The target is cold shock-like protein CspA: MEFGNIKWFSTEKGYGFIKPEAKGSDVFVHISTLERSGIRPDSLKGENKEKGIKGERVSYELREERGKNGEERKSAINLKLLEG

The starting binder is a nanobody, numbered sequentially like the target: QVQLQESGGGLVQAGGSLRLSCAASGSVFSGFIAGWYRQAPGKQRELVAAIDFIDYQFYANSVKGRFTISRDNAANTVYLQMNSLKPEDTAVYYCNVVDFEYDGGFEDYWGQGTQVTVSS

This is the structural model for those sequences.
């Protein structure tokens, strides 16, 4: 189980990214993952660095897959909004 | 590089059906992320349906129950079955594939589009 904050999400593009709490690259998240997780895409506002706003805090699982050239591909599944 | 070719568009009467196909060539993916978008004249492009690499699906509310996205990984092809077509579905339909090779620089590939015209 991983944790992070929504960096941005675009309903027009059908995807977005999570900034992980752990060291590493931003994590891809697809609109179908939001639908399966019961999260409305338009509820995700993401970060706003000018206002000092971090994006929505989430937990997720990493799905890893290798591309044609052997590179690792990581995306989020089983996403949950964490509010406290 | 991935190249996409849409087909299956055309003129159809309201209530009819069409099946769009999008064949990917170049790099072959087993379980790629794809979507169908549409753009009517004077409107913004909108996501219609999407499928991820583990077959999770998404549909816009305006097409739920009428459209079905599917994928044939062996043929590197994604489909959009469109039933009960309405004049409001008239648009150019685009296929999109997302390439995961760069995080933060993820690359979208787009087809040239296929026209769907639904007459009343």
């Amino acid at each position: 189980m991983e944790f992070g904050n929504i960096k941005w999400f675009s309903t027009e593009k059908g995807y977005g990214f999570i900034k992980p709490e752990a060291k590493g690259s931003d994590v891809f998240v697809h609109i179908s993952t939001l639908e399966r997780s019961g999260i409305r895409p338009d509820s995700l506002k993401g970060e706003n660095k000018e206002k000092g706003i971090k994006g929505e805090r989430v937990s997720y699982e990493l799905r890893e897959e290798r591309g044609k050239n052997g590179e690792e591909r990581k995306s989020a599944i089983n996403l949950k909004l964490l509010e406290g | 590089q991935v190249q996409l070719q849409e087909s299956g568009g055309g003129l159809v009467q309201a209530g009819g059906s069409l099946r769009l196909s999008c064949a990917a060539s170049g790099s072959v993916f087993s379980g790629f992320i794809a979507g169908w978008y549409r753009q009517a004249p004077g409107k913004q492009r909108e996501l219609v349906a999407a499928i991820d690499f583990i077959d999770y699906q998404f549909y816009a509310n305006s097409v739920k129950g009428r459209f079905t996205i599917s994928r044939d990984n062996a043929a590197n092809t994604v489909y959009l079955q469109m039933n009960s077509l309405k004049p409001e579905d008239t648009a150019v339909y685009y296929c999109n594939v997302v390439d995961f090779e760069y995080d933060g620089g993820f690359e979208d590939y787009w087809g040239q589009g296929t026209q769907v015209t639904v007459s009343s």

All structures and binding effects here are computed predictions, not laboratory measurements.

## Trial 1: Positions 102 and 106

Problem: Would Tyr102→Val/Phe106→Pro, in the binder's CDR3, make predicted binding worse or better?

Solution: Better, and the pair becomes the running best. Tyr102 had no stable contact, whereas Val102 lies against target Glu72, Arg73 and Lys74 and forms a backbone-to-backbone hydrogen bond with Glu72. Valine favors extended backbones, which may suit this target strand. Pro106 keeps phenylalanine's contact with target Phe17 and trades Phe28 for Tyr15.

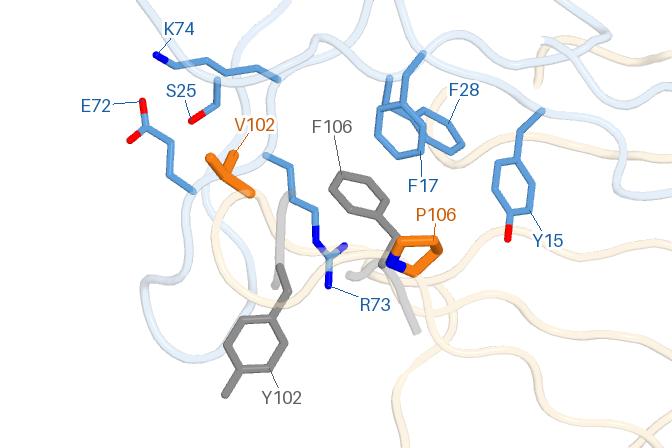
Tyr102→Val/Phe106→Pro near target Tyr15, Phe17 and Glu72 to Lys74, with old side chains gray, new ones orange and target residues blue. In every panel, a dashed line is a polar contact in that particular model; a bond that most other predictions lack is treated as absent in the text.

## Trial 2: Positions 53 and 58

Problem: Does Phe53→Trp/Phe58→Leu, in CDR2, make the binder stick better in the prediction?

Solution: No, it makes binding much worse. Trp53 reaches more target residues, including Phe28 and His30, but Leu58 keeps only Glu35 of the target helix, releasing Ile31 and Ser32. In the binder's framework, Leu47 leaves target Ile31 and Tyr37 loses its backbone hydrogen bonds to the target, suggesting that this flank loosens.

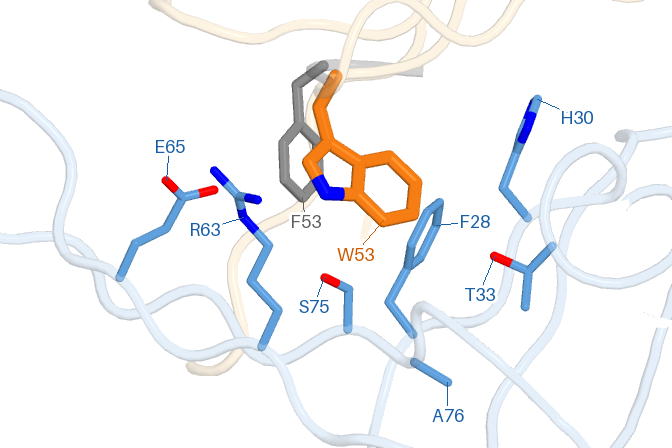
Phe53→Trp near target Phe28, His30, Arg63 and Ser75.

## Trial 3: Positions 51 and 54

Problem: What is the predicted binding consequence of Ile51→Pro/Ile54→Met in CDR2?

Solution: A steep decline. Ile51 only grazed target His30, and Ile54 rested on target Arg63. The variant has no reliable modelled pose, so contacts cannot explain the result, though proline may distort the start of the loop.

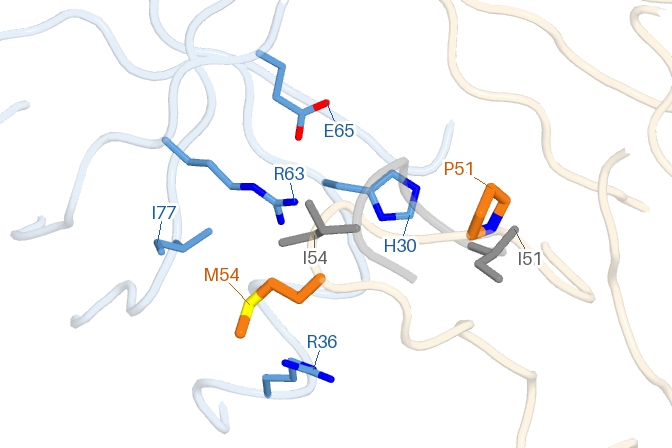
Ile51→Pro/Ile54→Met with target His30, Arg36 and Arg63.

## Trial 4: Positions 33 and 56

Problem: Is the Ile33→Gly/Tyr56→Arg variant predicted to gain or lose affinity?

Solution: It loses a great deal, and its placement on the target becomes uncertain. Glycine removes the CDR1 side chain that covered target Phe28 and His30, while arginine brings positive charge where Tyr56 leaned on target Arg36. Either could be harmful.

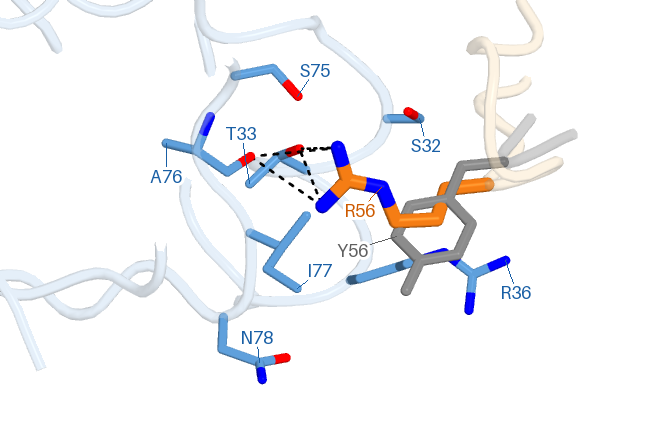
Tyr56→Arg with target Ser32, Arg36 and Ile77.

## Trial 5: Positions 100 and 101

Problem: Which way does predicted affinity move with Phe100→Tyr/Glu101→Ile in CDR3?

Solution: Upward, and both substitutions join the running best. Glu101 sat close to the like charge of target Glu71; Ile101 packs on Glu71 and Arg73, plausibly relieving repulsion. Tyr100 keeps an aromatic ring against target Phe28 and Arg73, although the backbone hydrogen bond to Arg73 disappears.

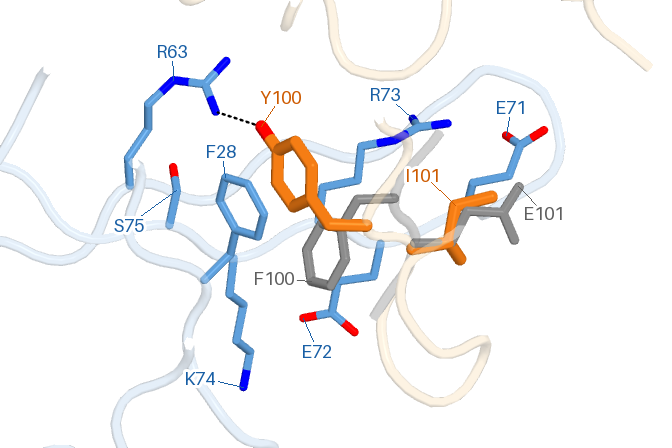
Phe100→Tyr/Glu101→Ile near target Phe28, Glu71 and Arg73.

## Trial 6: Positions 53 and 101

Problem: Would Phe53→Tyr/Ile101→Arg be expected to weaken binding or strengthen it?

Solution: Neither, so the running best stands. Tyr53 stays on target Arg63 and adds a hydrogen bond to Ser75. Arg101 keeps target Arg73 but leaves Glu71, forming no salt bridge despite the opposite charge. Binder Asp103 also loses its hydrogen bond to target Ser25, so gains and losses may cancel.

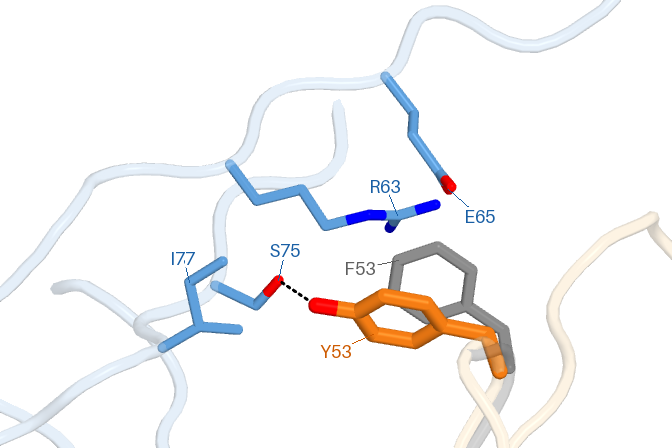
Phe53→Tyr near target Arg63 and Ser75.

## Trial 7: Positions 53 and 100

Problem: Does Phe53→Trp/Tyr100→Glu improve modelled binding?

Solution: No, it makes binding worse. Trp53 adds target Phe28 and Ser75 to its Arg63 contact. Glu100 still touches target Phe28 and Arg73, but a carboxylate is probably a poor replacement for a ring beside phenylalanine. Binder Val102 also lets go of target Glu72, backbone hydrogen bond included.

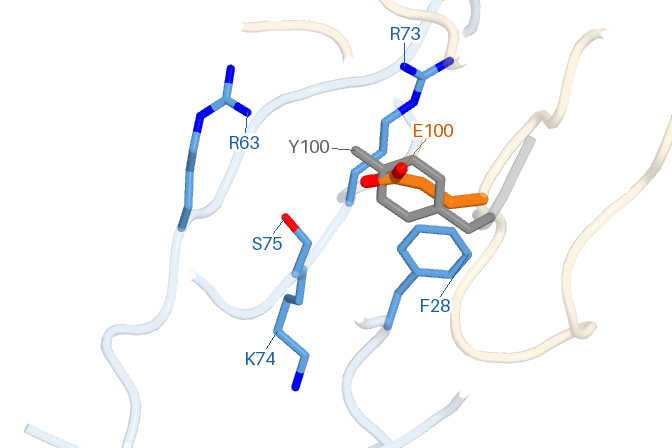
Tyr100→Glu near target Phe28 and Arg73.

## Trial 8: Positions 58 and 103

Problem: What does Phe58→Ile/Asp103→Asn do to predicted binding?

Solution: Decline. In CDR3, Asn103 exchanges a hydrogen bond with target Ser25 for bonds to the backbone of Gly70 and Glu72. Ile58 loses target Ile31, and the framework contacts of Tyr37 and Leu47 vanish, as they did with Leu58. New CDR2 contacts with target Arg36 apparently do not compensate.

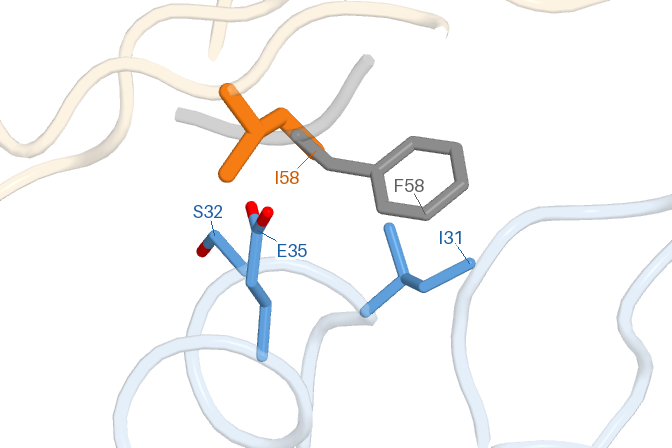
Phe58→Ile near target Ile31, Ser32 and Glu35.

## Trial 9: Positions 99 and 108

Problem: Does Asp99→Gly/Asp108→Gln, in CDR3, gain or lose computed affinity?

Solution: It loses heavily. Asp99 formed a salt bridge with target Arg73, and Asp108 a hydrogen bond with target Tyr15. Gly99 makes no lasting contact, Gln108 only brushes Tyr15, and Val102 loses its backbone bond to target Glu72. The two aspartates probably help hold the loop in place.

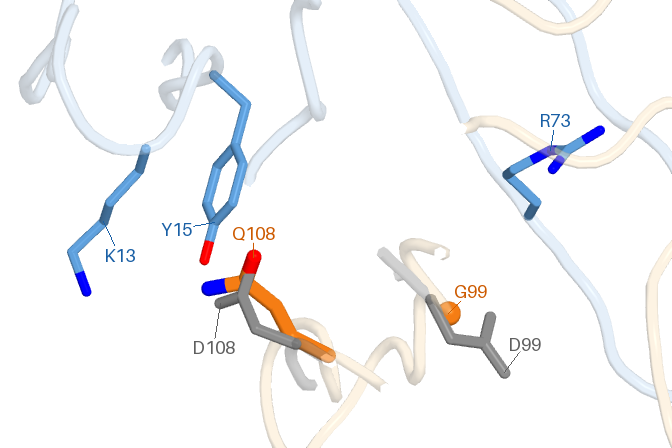
Asp99→Gly/Asp108→Gln with target Lys13, Tyr15 and Arg73.

## Trial 10: Positions 29 and 56

Problem: In which direction does Phe29→Ile/Tyr56→Ile send predicted affinity?

Solution: Sharply downward. Position 29, in CDR1, has no stable target contact before or after, and Ile56 touches target Ser32 and Arg36 just as tyrosine did. Further away, Tyr100 leaves target Arg73 for Phe17 and the Asp26 backbone. The local contacts do not explain so large a drop.

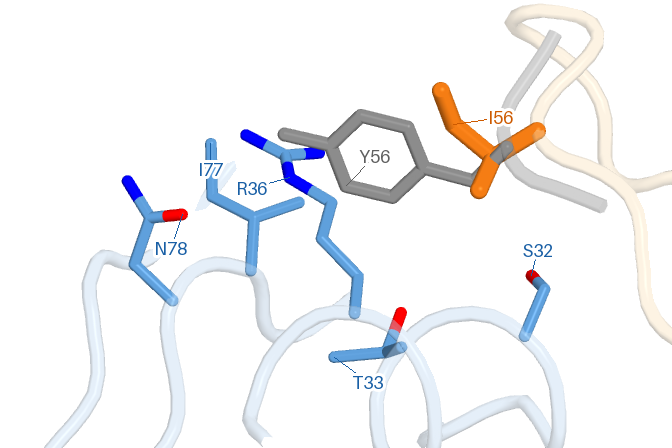
Tyr56→Ile near target Ser32 and Arg36.

## Trial 11: Positions 33 and 100

Problem: Would Ile33→Glu/Tyr100→Gln make the modelled binding worse or better?

Solution: Worse. Glu33 still meets target Phe28 and His30, while Gln100 keeps target Phe28 and Arg73 and adds a hydrogen bond to Ser75. The partners persist, but polar groups now replace a hydrocarbon chain and a ring around Phe28, and burying them probably costs more than the new bond returns.

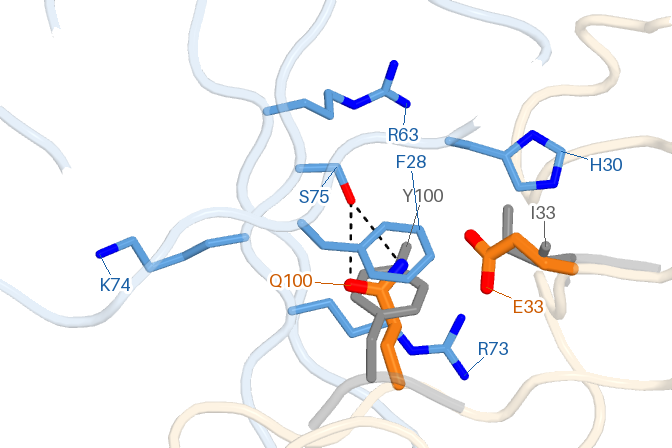
Ile33→Glu/Tyr100→Gln near target Phe28, His30 and Ser75.

## Trial 12: Positions 52 and 100

Problem: Is Asp52→Lys/Tyr100→Phe predicted to tighten the binder's hold?

Solution: No, it weakens it greatly. In CDR2, Asp52 touched target His30 and hydrogen-bonded to Ser32; the longer Lys52 abandons both for a salt bridge with target Glu65 and a bond to Ser75. Val102 loses target Glu72 and Arg73. Phe100 keeps tyrosine's partners and was present in earlier running bests, making lysine the likelier cause.

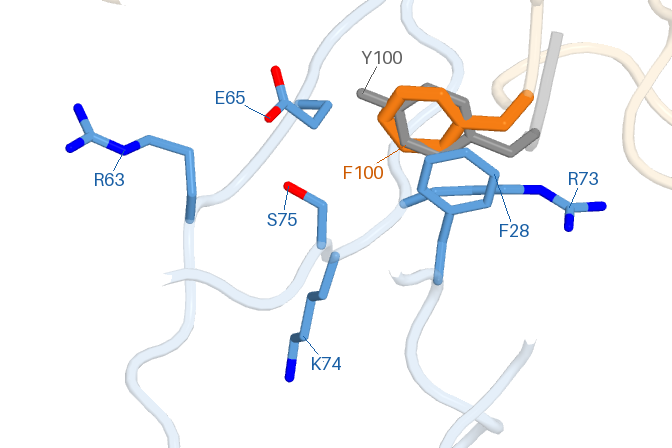
Tyr100→Phe near target Phe28 and Arg73.

## Trial 13: Positions 58 and 108

Problem: How would you sum up the predicted effect of Phe58→Val/Asp108→Phe on binding?

Solution: A large decline. Val58 still reaches target Ile31, Ser32 and Glu35, but with much less surface, and framework Lys64 loses its salt bridge to Glu35. Phe108 rests against target Tyr15 but cannot make aspartate's hydrogen bond. Both changes could contribute.

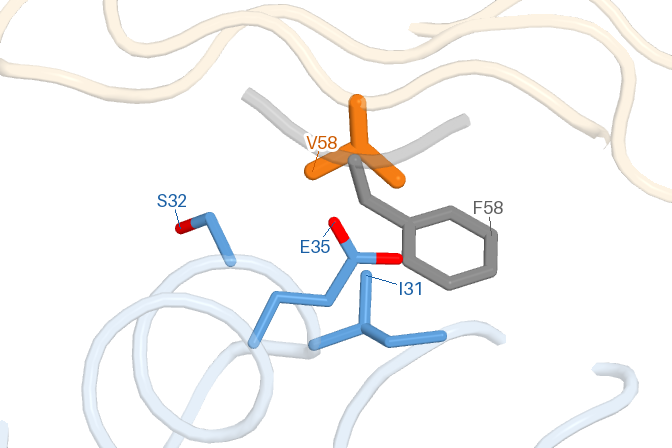
Phe58→Val near target Ile31, Ser32 and Glu35.

## Trial 14: Positions 31 and 33

Problem: Should Gly31→Leu/Ile33→Val, in CDR1, gain or lose affinity in the prediction?

Solution: It gains affinity and becomes the running best. Gly31 had no lasting contact, whereas Leu31 lies against target Glu65 and Arg73, whose side chains offer nonpolar stems as well as charged tips. Val33 preserves hydrophobic contact with target Phe28 and His30. The added leucine surface is a plausible source of the gain, though it is not tested alone.

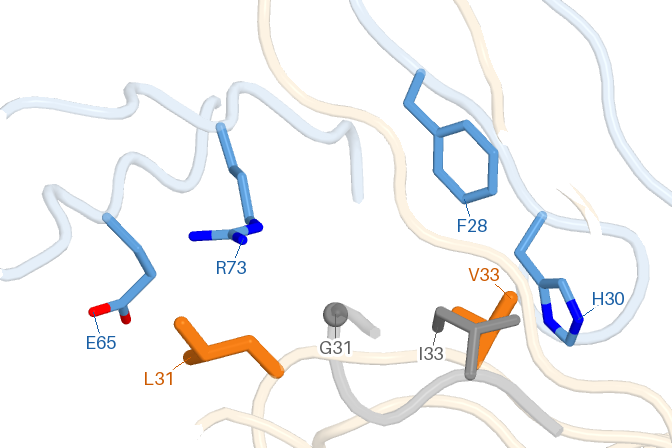
Gly31→Leu/Ile33→Val near target Phe28, His30, Glu65 and Arg73.

## Trial 15: Positions 31 and 108

Problem: Where does computed affinity go with Leu31→Pro/Asp108→Phe?

Solution: Far downward. Pro31 loses target Glu65 and hardly reaches Arg73, undoing most of leucine's packing. Phe108 touches target Lys13 and Tyr15, but again sacrifices the hydrogen bond to Tyr15. Added bulk seems not to replace that polar link.

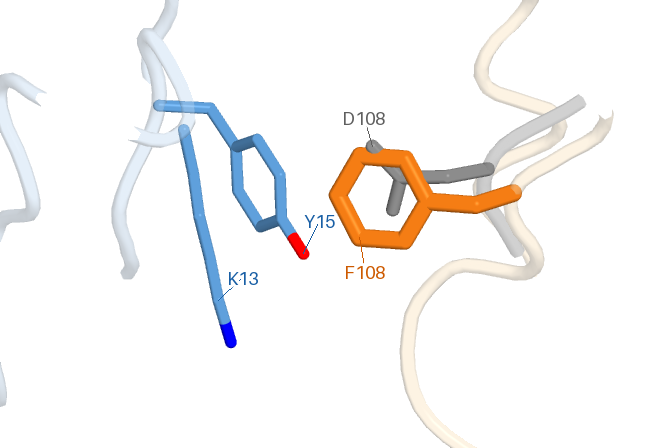
Asp108→Phe near target Lys13 and Tyr15.

## Trial 16: Positions 52 and 53

Problem: Would Asp52→Asn/Phe53→Ser leave predicted binding worse or better?

Solution: Better, and both are carried into the running best. Asn52 keeps aspartate's contact with target His30 and its hydrogen bond to Ser32, so the charge looks dispensable. Ser53 replaces packing on target Arg63 and Ser75 with a hydrogen bond to Arg63. Binder Ile54 now meets Arg63 and Tyr56 reaches target Ile77, though Tyr56 loses a hydrogen bond to Arg36. The smaller residue may let CDR2 settle closer.

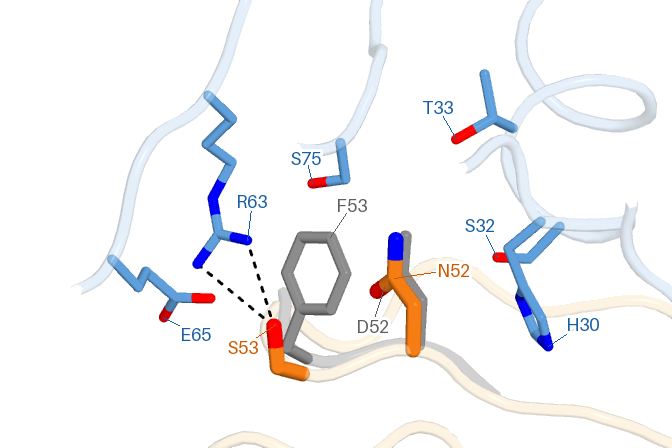
Asp52→Asn/Phe53→Ser near target His30, Ser32 and Arg63.

## Trial 17: Positions 31 and 52

Problem: Does Leu31→Arg/Asn52→Arg help the modelled binder stick to the target?

Solution: No, binding is much worse, and the pose shifts. Arg31 gives up target Glu65 and Arg73 and merely grazes Lys68. Arg52 leaves target His30 and Ser32 and lands near the like charge of Arg63, which Ser53 and Ile54 both release. As with lysine, a long cation appears to fit position 52 poorly.

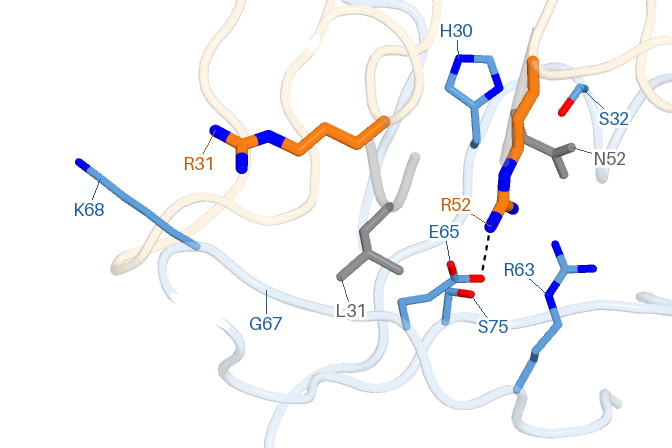
Leu31→Arg/Asn52→Arg with target His30, Ser32, Arg63 and Lys68.

## Trial 18: Positions 34 and 106

Problem: What verdict describes the predicted binding effect of Ala34→Gly/Pro106→Ser?

Solution: Decline. Position 34, in CDR1, has no stable target contact either way. Ser106 gains a hydrogen bond to target Tyr15 but loses proline's contact with Phe17, and Ile101 comes off target Glu71 and Arg73. Both substitutions increase backbone freedom, which may leave the loops less well shaped for binding.

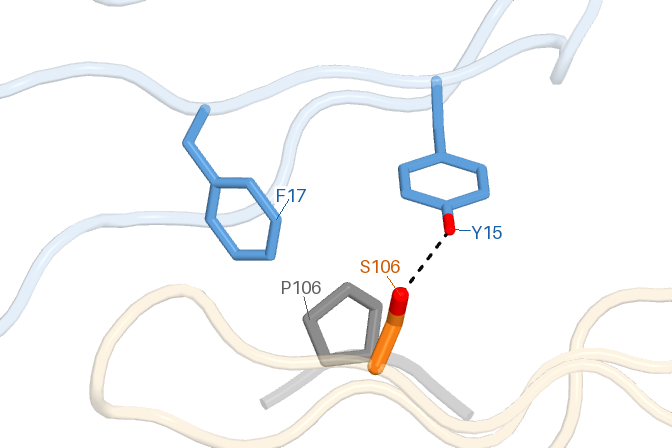
Pro106→Ser near target Tyr15 and Phe17.

## Trial 19: Positions 56 and 58

Problem: Is affinity expected to be gained or lost with Tyr56→Val/Phe58→Ile?

Solution: Lost, by a wide margin. Tyr56 spanned target Ser32, Arg36 and Ile77, but Val56 retains only Arg36. Ile58 picks up target Ser32 and Arg36 while losing Ile31, and framework Tyr37, Leu47 and Lys64 each lose a contact. The two aromatic rings seem to seat the binder on the target helix.

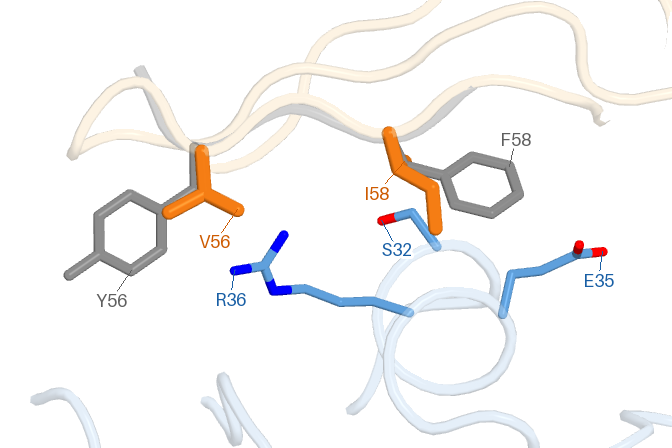
Tyr56→Val/Phe58→Ile near target Ser32, Glu35 and Arg36, with the old binder laid onto the new pose.

## The final design

The overall best comes from trial 16 and carries Gly31→Leu/Ile33→Val/Asp52→Asn/Phe53→Ser/Phe100→Tyr/Glu101→Ile/Tyr102→Val/Phe106→Pro. It is predicted to bind far better than the start, with a confidently modelled interface.

Its sequence is: QVQLQESGGGLVQAGGSLRLSCAASGSVFSLFVAGWYRQAPGKQRELVAAINSIDYQFYANSVKGRFTISRDNAANTVYLQMNSLKPEDTAVYYCNVVDYIVDGGPEDYWGQGTQVTVSS

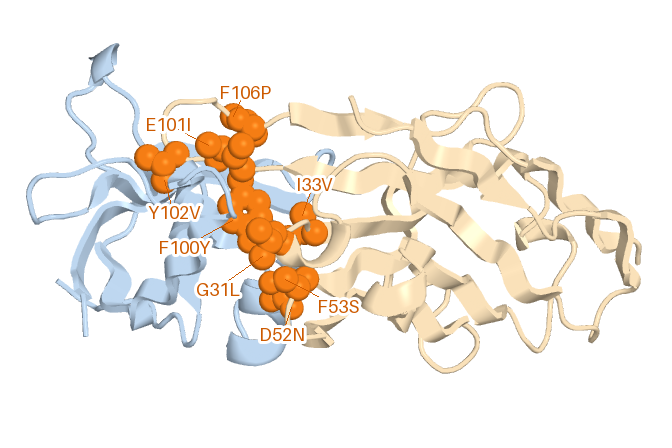
The whole final complex, target pale blue and binder pale orange, with side chains that differ from the start as orange spheres.

## What the target wants

Because substitutions came in pairs, each position's preference is an inference. Over the target's aromatic patch of Tyr15, Phe17, Phe28 and His30, the predictions favor nonpolar cover: valine or isoleucine at binder position 33, an aromatic ring at 100 and proline at 106. Along target Glu65 and Glu71 to Lys74, they favor aliphatic Leu31, Ile101 and Val102, with Val102 also bonding to the strand's backbone.

At the target helix, they favor keeping binder Tyr56 and Phe58, supported by framework Leu47 and Lys64, while Tyr37 bonds to the backbone of target Glu12 and Lys13. The favored polar links are short: binder Asn52 to target Ser32, Ser53 to Arg63, Asp99 to Arg73 and Asp108 to Tyr15.

The predictions argue against long cations at binder position 52, tryptophan at 53, smaller aliphatic residues at 56 or 58, polar replacements at 33 or 100, and loss of the aspartates at 99 and 108. A new hydrogen bond or salt bridge is not enough when it comes at the expense of these contacts.